The target was a recombinase family protein from Eubacteriales.

Target sequence: MEKELSSCRVWLYARIPGDYVGTMDSIKVCALQAHADGCTVVGSSTDEHCGWLLRPGYREMLRHIRKSEIDAVYICRMRHISRSEGRLFSFFRQLMKHGVKVVATEYNIEYRAANFKLGRKIDTYAARHQCAKPFGRRRTVPQEQYQQARHFAVMTANRPLVRGDESPKTP

Starting minibinder sequence: MSENERIIQAGLRYLKQTSEESEKPNPSKERMEESINLANYQAQRLMARDDPMGDVILEAVLFISRAWGLRVRFIKPQ

Structure prediction before any mutation:
């Protein structure tokens, strides 16, 4: 099950609608990270349209994933795939079904080390979003500990970094 | 105190440290990243032990990291 990134065949994907230079720079960042990780880049694709319907680059990536040609996907951020949680869920389910890992370089989330629990974590997030049960209700844990974690998360999130970032929702 | 409980308390402590840094007049993103990733490490340990508090702490980690743009790394426990 677990496979080191250094032996992985990887696909690079980027999508910033209306920003061709930014999209190509995203591919370069992904390529640099994939090479630093010792991966073999087998292909890349991009998309340029707003909205989710016109995504030939994404569909090309999925075709290679379904044919078991890809071990990992490199993207800069999750929104390159989609801003829709449902579509992100569908994407991660496809990757997990075919044993494909994700590295999200710009969100600073690394799913390295072929952690088997990563797949279970992705499923947990997907299930929570499907059930529309937001952060704040957990009946299977001691309520005091849950409330402490929630308290610290909410308090911290209400004090975002002030360096001009208008959208601190980036993972 | 059980091993799971010790891991939970460590995770909560790191979340508290992150919150305390955020309340300072001049918060350090680097210090927040350090503590949030220590909390994430505890969450991963709990998930490996099938303790549901692992998911709770992880959710808190990700909620904070999204708000502050913090780097989160998934490191396999030793």
């Amino acid at each position: 099950m677990e496979k080191e990134l250094s032996s992985c065949r990887v696909w690079l994907y980027a999508r910033i609608p209306g920003d061709y230079v930014g999209t190509m720079d995203s591919i370069k960042v992904c390529a640099l990270q994939a090479h630093a990780d010792g991966c073999t880049v087998v292909g890349s694709s991009t998309d340029e349209h707003c909205g989710w319907l016109l995504r030939p680059g994404y569909r090309e990536m999925l075709r290679h994933i379904r044919k078991s040609e890809i071990d990992a996907v490199y993207i800069c951020r999750m929104r390159h795939i989609s801003r829709s949680e449902g579509r992100l869920f569908s994407f991660f389910r496809q990757l997990m079904k075919h044993g494909v890992k994700v590295v999200a370089t710009e969100y600073n989330i690394e799913y390295r080390a072929a952690n088997f629990k990563l797949g279970r974590k992705i499923d947990t997030y997907a299930a929570r979003h499907q059930c529309a049960k937001p952060f704040g209700r957990r009946r299977t844990v001691p309520q005091e500990q849950y409330q402490q974690a929630r308290h610290f998360a909410v308090m911290t999130a209400n004090r975002p970094l002030v360096r001009g970032d208008e959208s601190p929702k980036t993972p | 105190m059980s091993e799971n409980e010790r891991i939970i308390q460590a995770g909560l402590r790191y979340l508290k440290q992150t919150s305390e840094e955020s309340e300072k007049p001049n918060p350090s993103k680097e210090r927040m990243e350090e503590s949030i990733n220590l909390a994430n490490y505890q969450a991963q340990r709990l998930m490996a032990r099938d303790d549901p508090m692992g998911d709770v702490i992880l959710e808190a980690v990700l909620f904070i990291s999204r708000a502050w743009g913090l780097r989160v790394r998934f490191i396999k426990p030793q």

All structures and outcomes here were predicted rather than measured, and real binding may differ.

The first mutant, S19L with S22T, was predicted to bind far worse than the starting design, which remained the baseline. In the binder's first helix, S19 had rested against target F152, while S22 had grazed target T156 and R159. The mutant could not be placed reliably; leucine may have been too bulky beside F152.

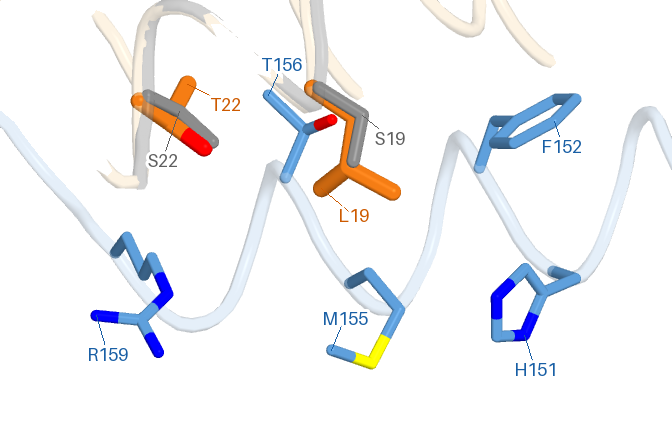
S19L and S22T overlaid on the baseline pose near target F152, T156 and R159, with old side chains gray, new ones orange and target residues blue. Only one of the repeated predictions is pictured each time, with dashes for its possible hydrogen bonds; some don't hold up in repeat predictions, and the text doesn't count them.

K16E with W68L also gave far worse predicted binding. Binder K16 had lain against target F152. W68, in the third helix, had covered target T156, R159 and P160 and hydrogen-bonded to the T156 backbone. No dependable complex emerged, but leucine's side chain cannot make that bond, a plausible cost.

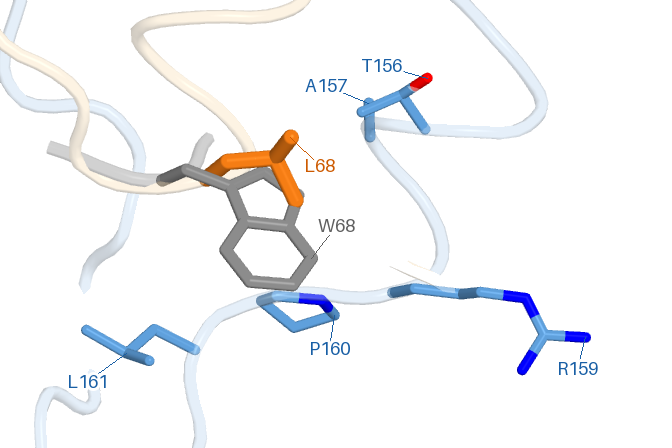
W68L on the baseline pose, beside target T156, R159 and P160.

Combining P52N and V72A made predicted binding much worse. P52, in the binder's third helix, had touched target V141, and V72, in its strand, had paired backbone to backbone with target N108 and E110. The mutant's position was uncertain. Alanine retains those backbone groups but favors strands less than valine, which may have mattered.

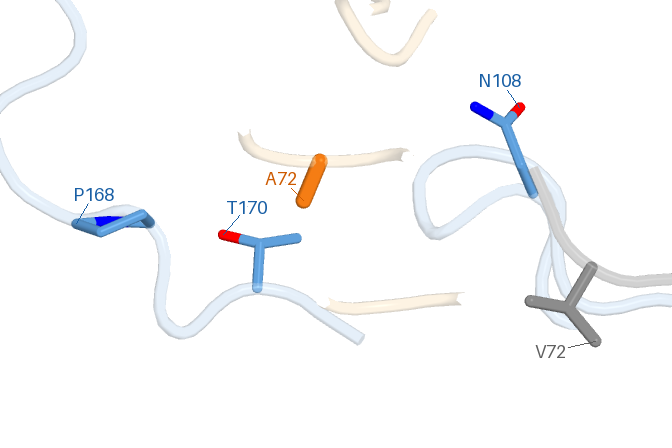
V72A on the baseline pose, with target N108, P168 and T170.

The E5K and A67F mutant was predicted to bind worse. E5, in the binder's first helix, had hydrogen-bonded to target Q145, and A67, in the third, had sat against target A157. Without a reliable pose, a lost bond and crowding by phenylalanine both remained possible explanations.

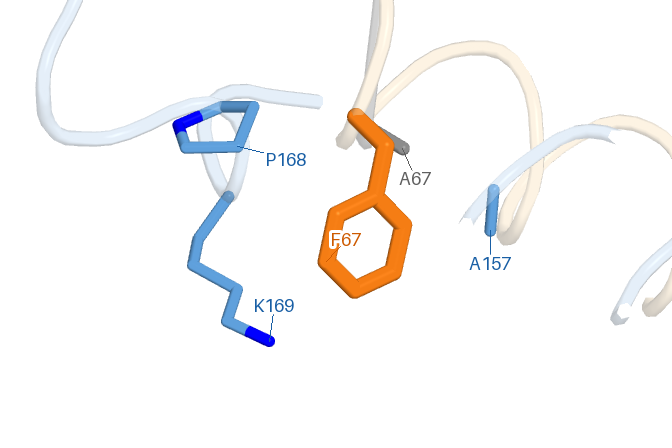
A67F overlaid on the baseline pose near target A157, P168 and K169.

With N40A and F63N, the design was predicted to bind better and became the baseline. Position 40, in the binder's second helix, had no lasting target contact before or after. In the third helix, F63 had pressed against target A153, V154 and A157, whereas N63 only brushed target P134, F135 and A157. Meanwhile, binder L62 gained contact with target Y107, and binder V72 with target I109. Removing the ring may have let these residues settle closer, although the helix-favoring alanine could also have helped.

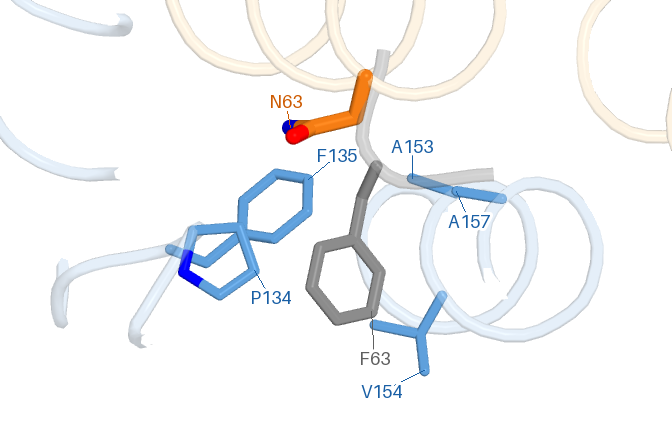
F63N among target P134, F135, A153, V154 and A157.

Adding E59D and R73Q to this baseline left predicted binding far worse. E59, in the binder's third helix, had touched target Y125 and F135, formed a salt bridge with target R128 and hydrogen-bonded to the F135 backbone. R73, in the binder's strand, had formed salt bridges with target E4 and E110, though it lay near the like-charged target K101. The new contacts were uncertain, but shortening one side chain and neutralizing the other could have disrupted both sets of bridges.

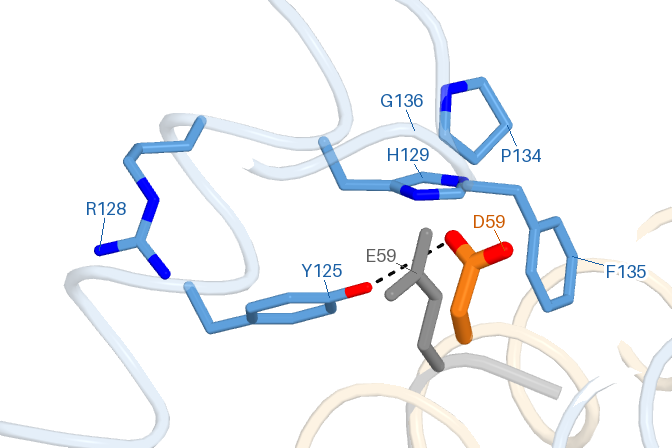
E59D beside target Y125, R128 and F135.

Pairing E5K with E59D was likewise expected to make binding far worse. Binder K5 lost the hydrogen bond to target Q145, and of E59's partners, D59 kept only target F135, without the hydrogen bond. Binder L58 also lost contact with target Y125, and binder R71 its salt bridge to target E110. Aspartate preserved the charge but apparently lacked the reach, though its effect was not isolated.

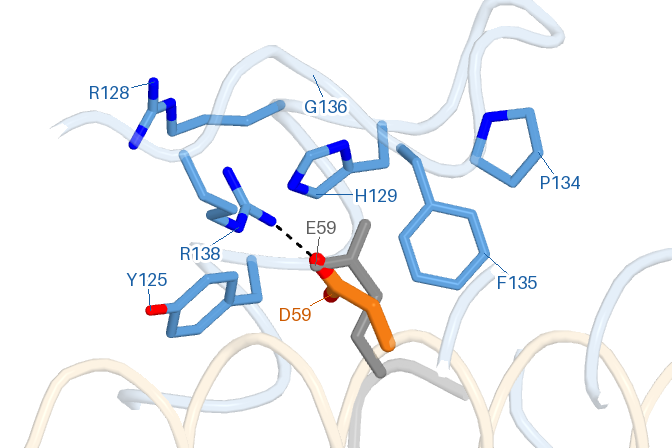
E59D with target Y125, R128, F135 and R138.

For Y14H with W68P, the prediction was much worse binding. Y14, in the binder's first helix, had made no persistent target contact, while W68 had engaged target T156 and P160. No trustworthy pose resulted. Proline seemed the likelier cause, since it removes the indole ring and tends to break helices.

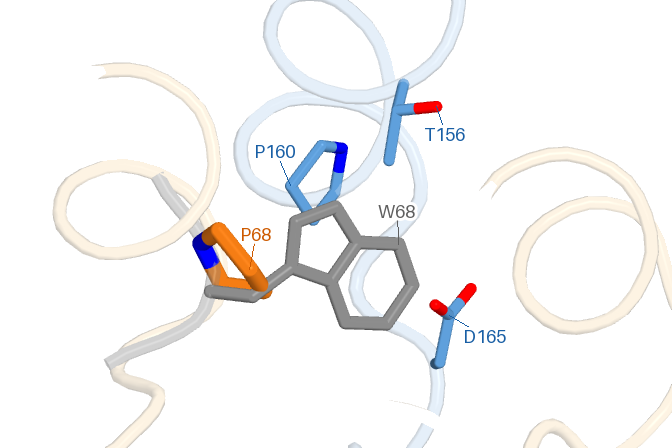
W68P on the baseline pose, near target T156, P160 and D165.

A mutant carrying K16V and W68F was predicted to bind far worse. It altered the binder residues facing target F152 and target T156 and P160, respectively, and could not be positioned with confidence. Phenylalanine is aromatic but lacks tryptophan's hydrogen-bond donor, and valine is shorter and less suited to helices than lysine. Either could have contributed.

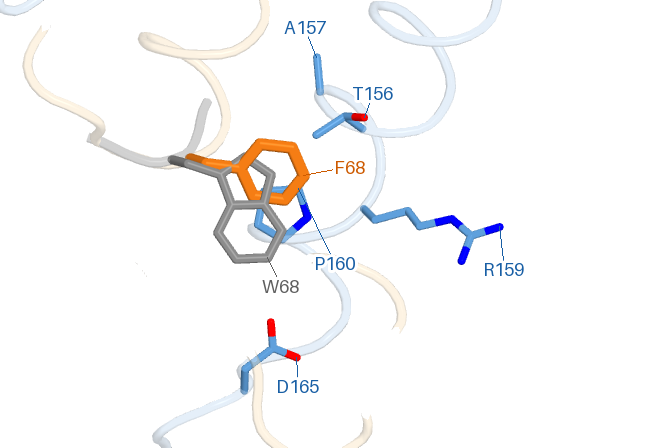
W68F overlaid on the baseline pose beside target T156, R159 and P160.

Predicted binding was far worse after A60E and R66S, both in the third helix. Binder A60 had lightly touched target F135, A149 and A153, while R66 had leaned on target Y107 and hydrogen-bonded to target H129. The new arrangement was unclear. Glutamate may have forced a charge into a tight nonpolar space, and serine was probably too short to replace arginine.

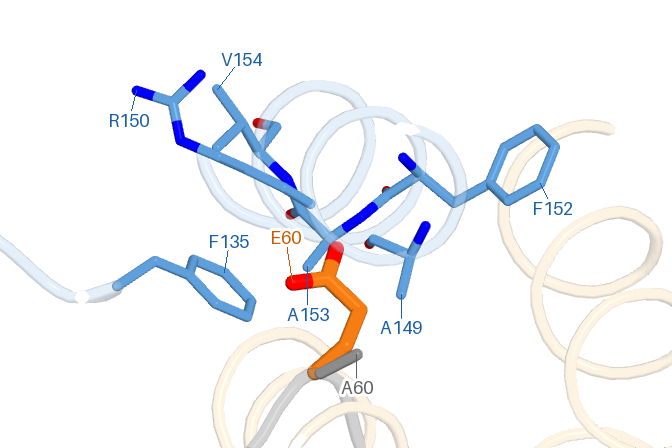
A60E on the baseline pose, among target F135, A149 and A153.

A60S together with I64R was also predicted to bind much worse. Like A60, binder I64 had faced target A153, and it had also contacted target T156. No clear pose was found, but two more polar side chains, one long and charged, plausibly suited this largely nonpolar surface poorly.

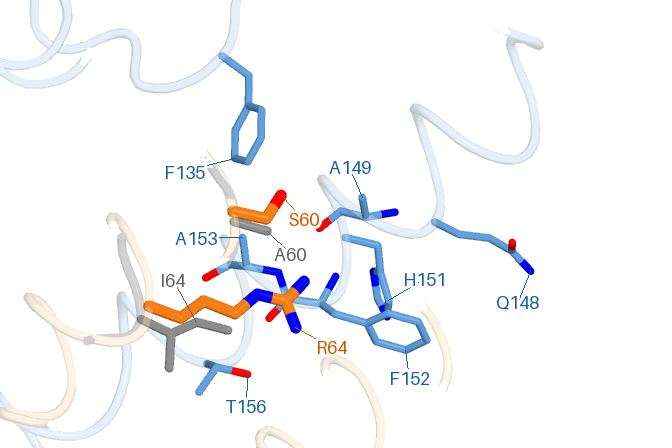
I64R and A60S on the baseline pose, with target F135, A149, A153 and T156.

The substitutions E59I and L62K led to far worse predicted binding. L62, in the binder's third helix, had nestled among target Y107, I109, I122 and Y125. The mutant's contacts were unresolved, but lysine would bring charge into that hydrophobic cluster, and isoleucine could not reproduce E59's polar bonds to target R128 and F135.

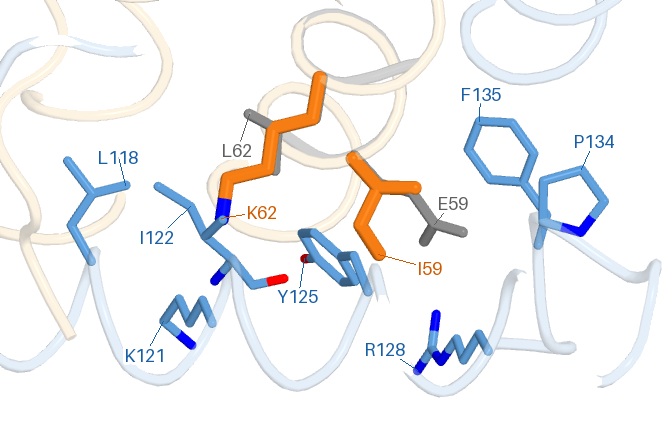
E59I and L62K on the baseline pose, near target I122, Y125, R128 and F135.

With W68L and I75V, the binder was expected to bind far worse. Binder W68 had held target T156 and P160, and I75, in the loop after the strand, had touched target E2 and E110. The placement was again unreliable. This repeated pattern at position 68 suggested that tryptophan mattered, although it was never replaced alone.

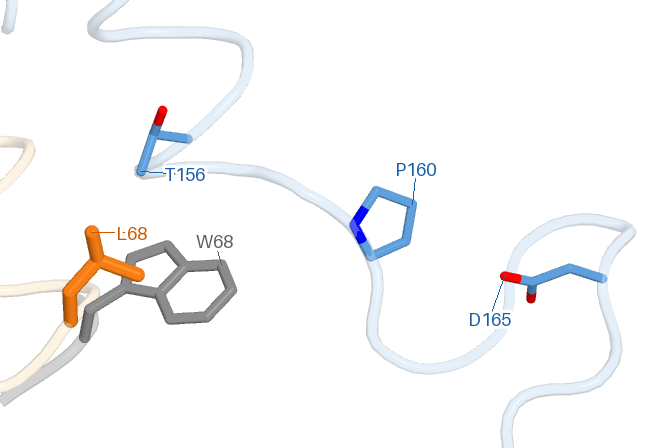
W68L beside target T156, P160 and D165.

E23V with E59Y made modelled binding much worse. E23, in the binder's first helix, had lain against target R159, and E59 had paired with target R128. There was no firm pose to inspect, but each substitution removed an acid next to a target arginine, possibly sacrificing charge attraction.

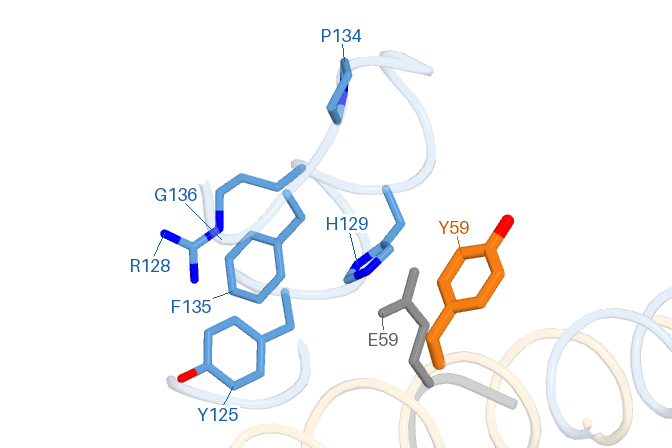
E59Y with target Y125, R128, H129 and F135.

The E34R and S65G mutant was predicted to bind better, and both substitutions were kept. Position 34, in the binder's second helix, had no stable target contact in either form. In the third helix, glycine gave up S65's hydrogen bond to the backbone of target Y107, while binder Q44 gained contact with target L118. A small repositioning was possible, but the contacts did not clearly explain the gain or show which substitution produced it.

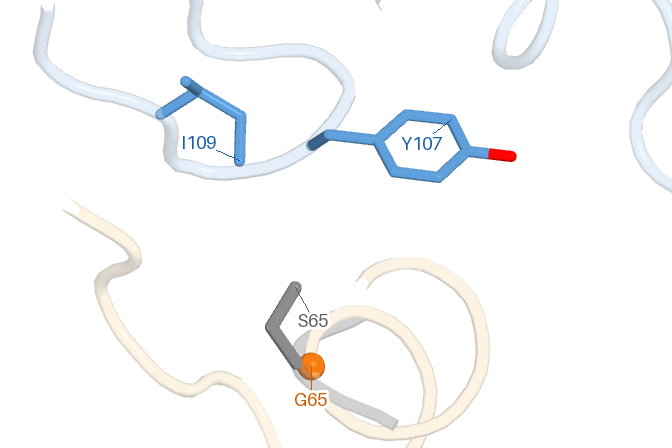
S65G beside target Y107 and I109.

The best design overall carried E34R, N40A, F63N and S65G, and was predicted to bind far better than the start.

Final sequence: MSENERIIQAGLRYLKQTSEESEKPNPSKERMERSINLAAYQAQRLMARDDPMGDVILEAVLNIGRAWGLRVRFIKPQ

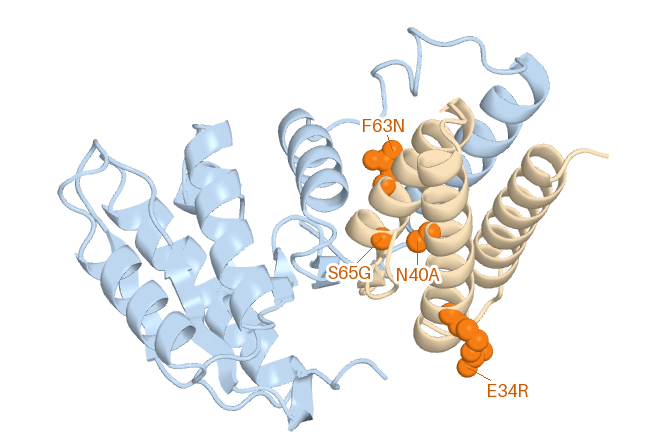
The whole final complex, with the target pale blue, the binder pale orange and side chains changed from the start as orange spheres.

The predictions favored an interface centered on the binder's third helix, although paired substitutions left each position's role an inference. They favored tryptophan at 68, to cover target P160 and bond to the T156 backbone, and glutamate at 59, to reach target Y125 and F135. E59's salt bridge to target R128 was absent from the final complex, so that bridge alone seemed not to explain the preference. Nonpolar target surfaces suited leucine at 62, isoleucine at 64 and alanine at 60 and 67, while arginine at 66 reached target Y107. Smaller residues at 63 and 65 accompanied the gains.

Around this core, the favored design kept binder L15, K16 and S19 against target F152, binder E5 bonded to target Q145, and binder E23 paired with target R159. Binder V72 and F74 made backbone bonds along target N108, E110 and R112. The predictions disfavored mutants that replaced binder W68 or E59, even conservatively, put charge at 60, 62 or 64, or added bulk at 19 or 67.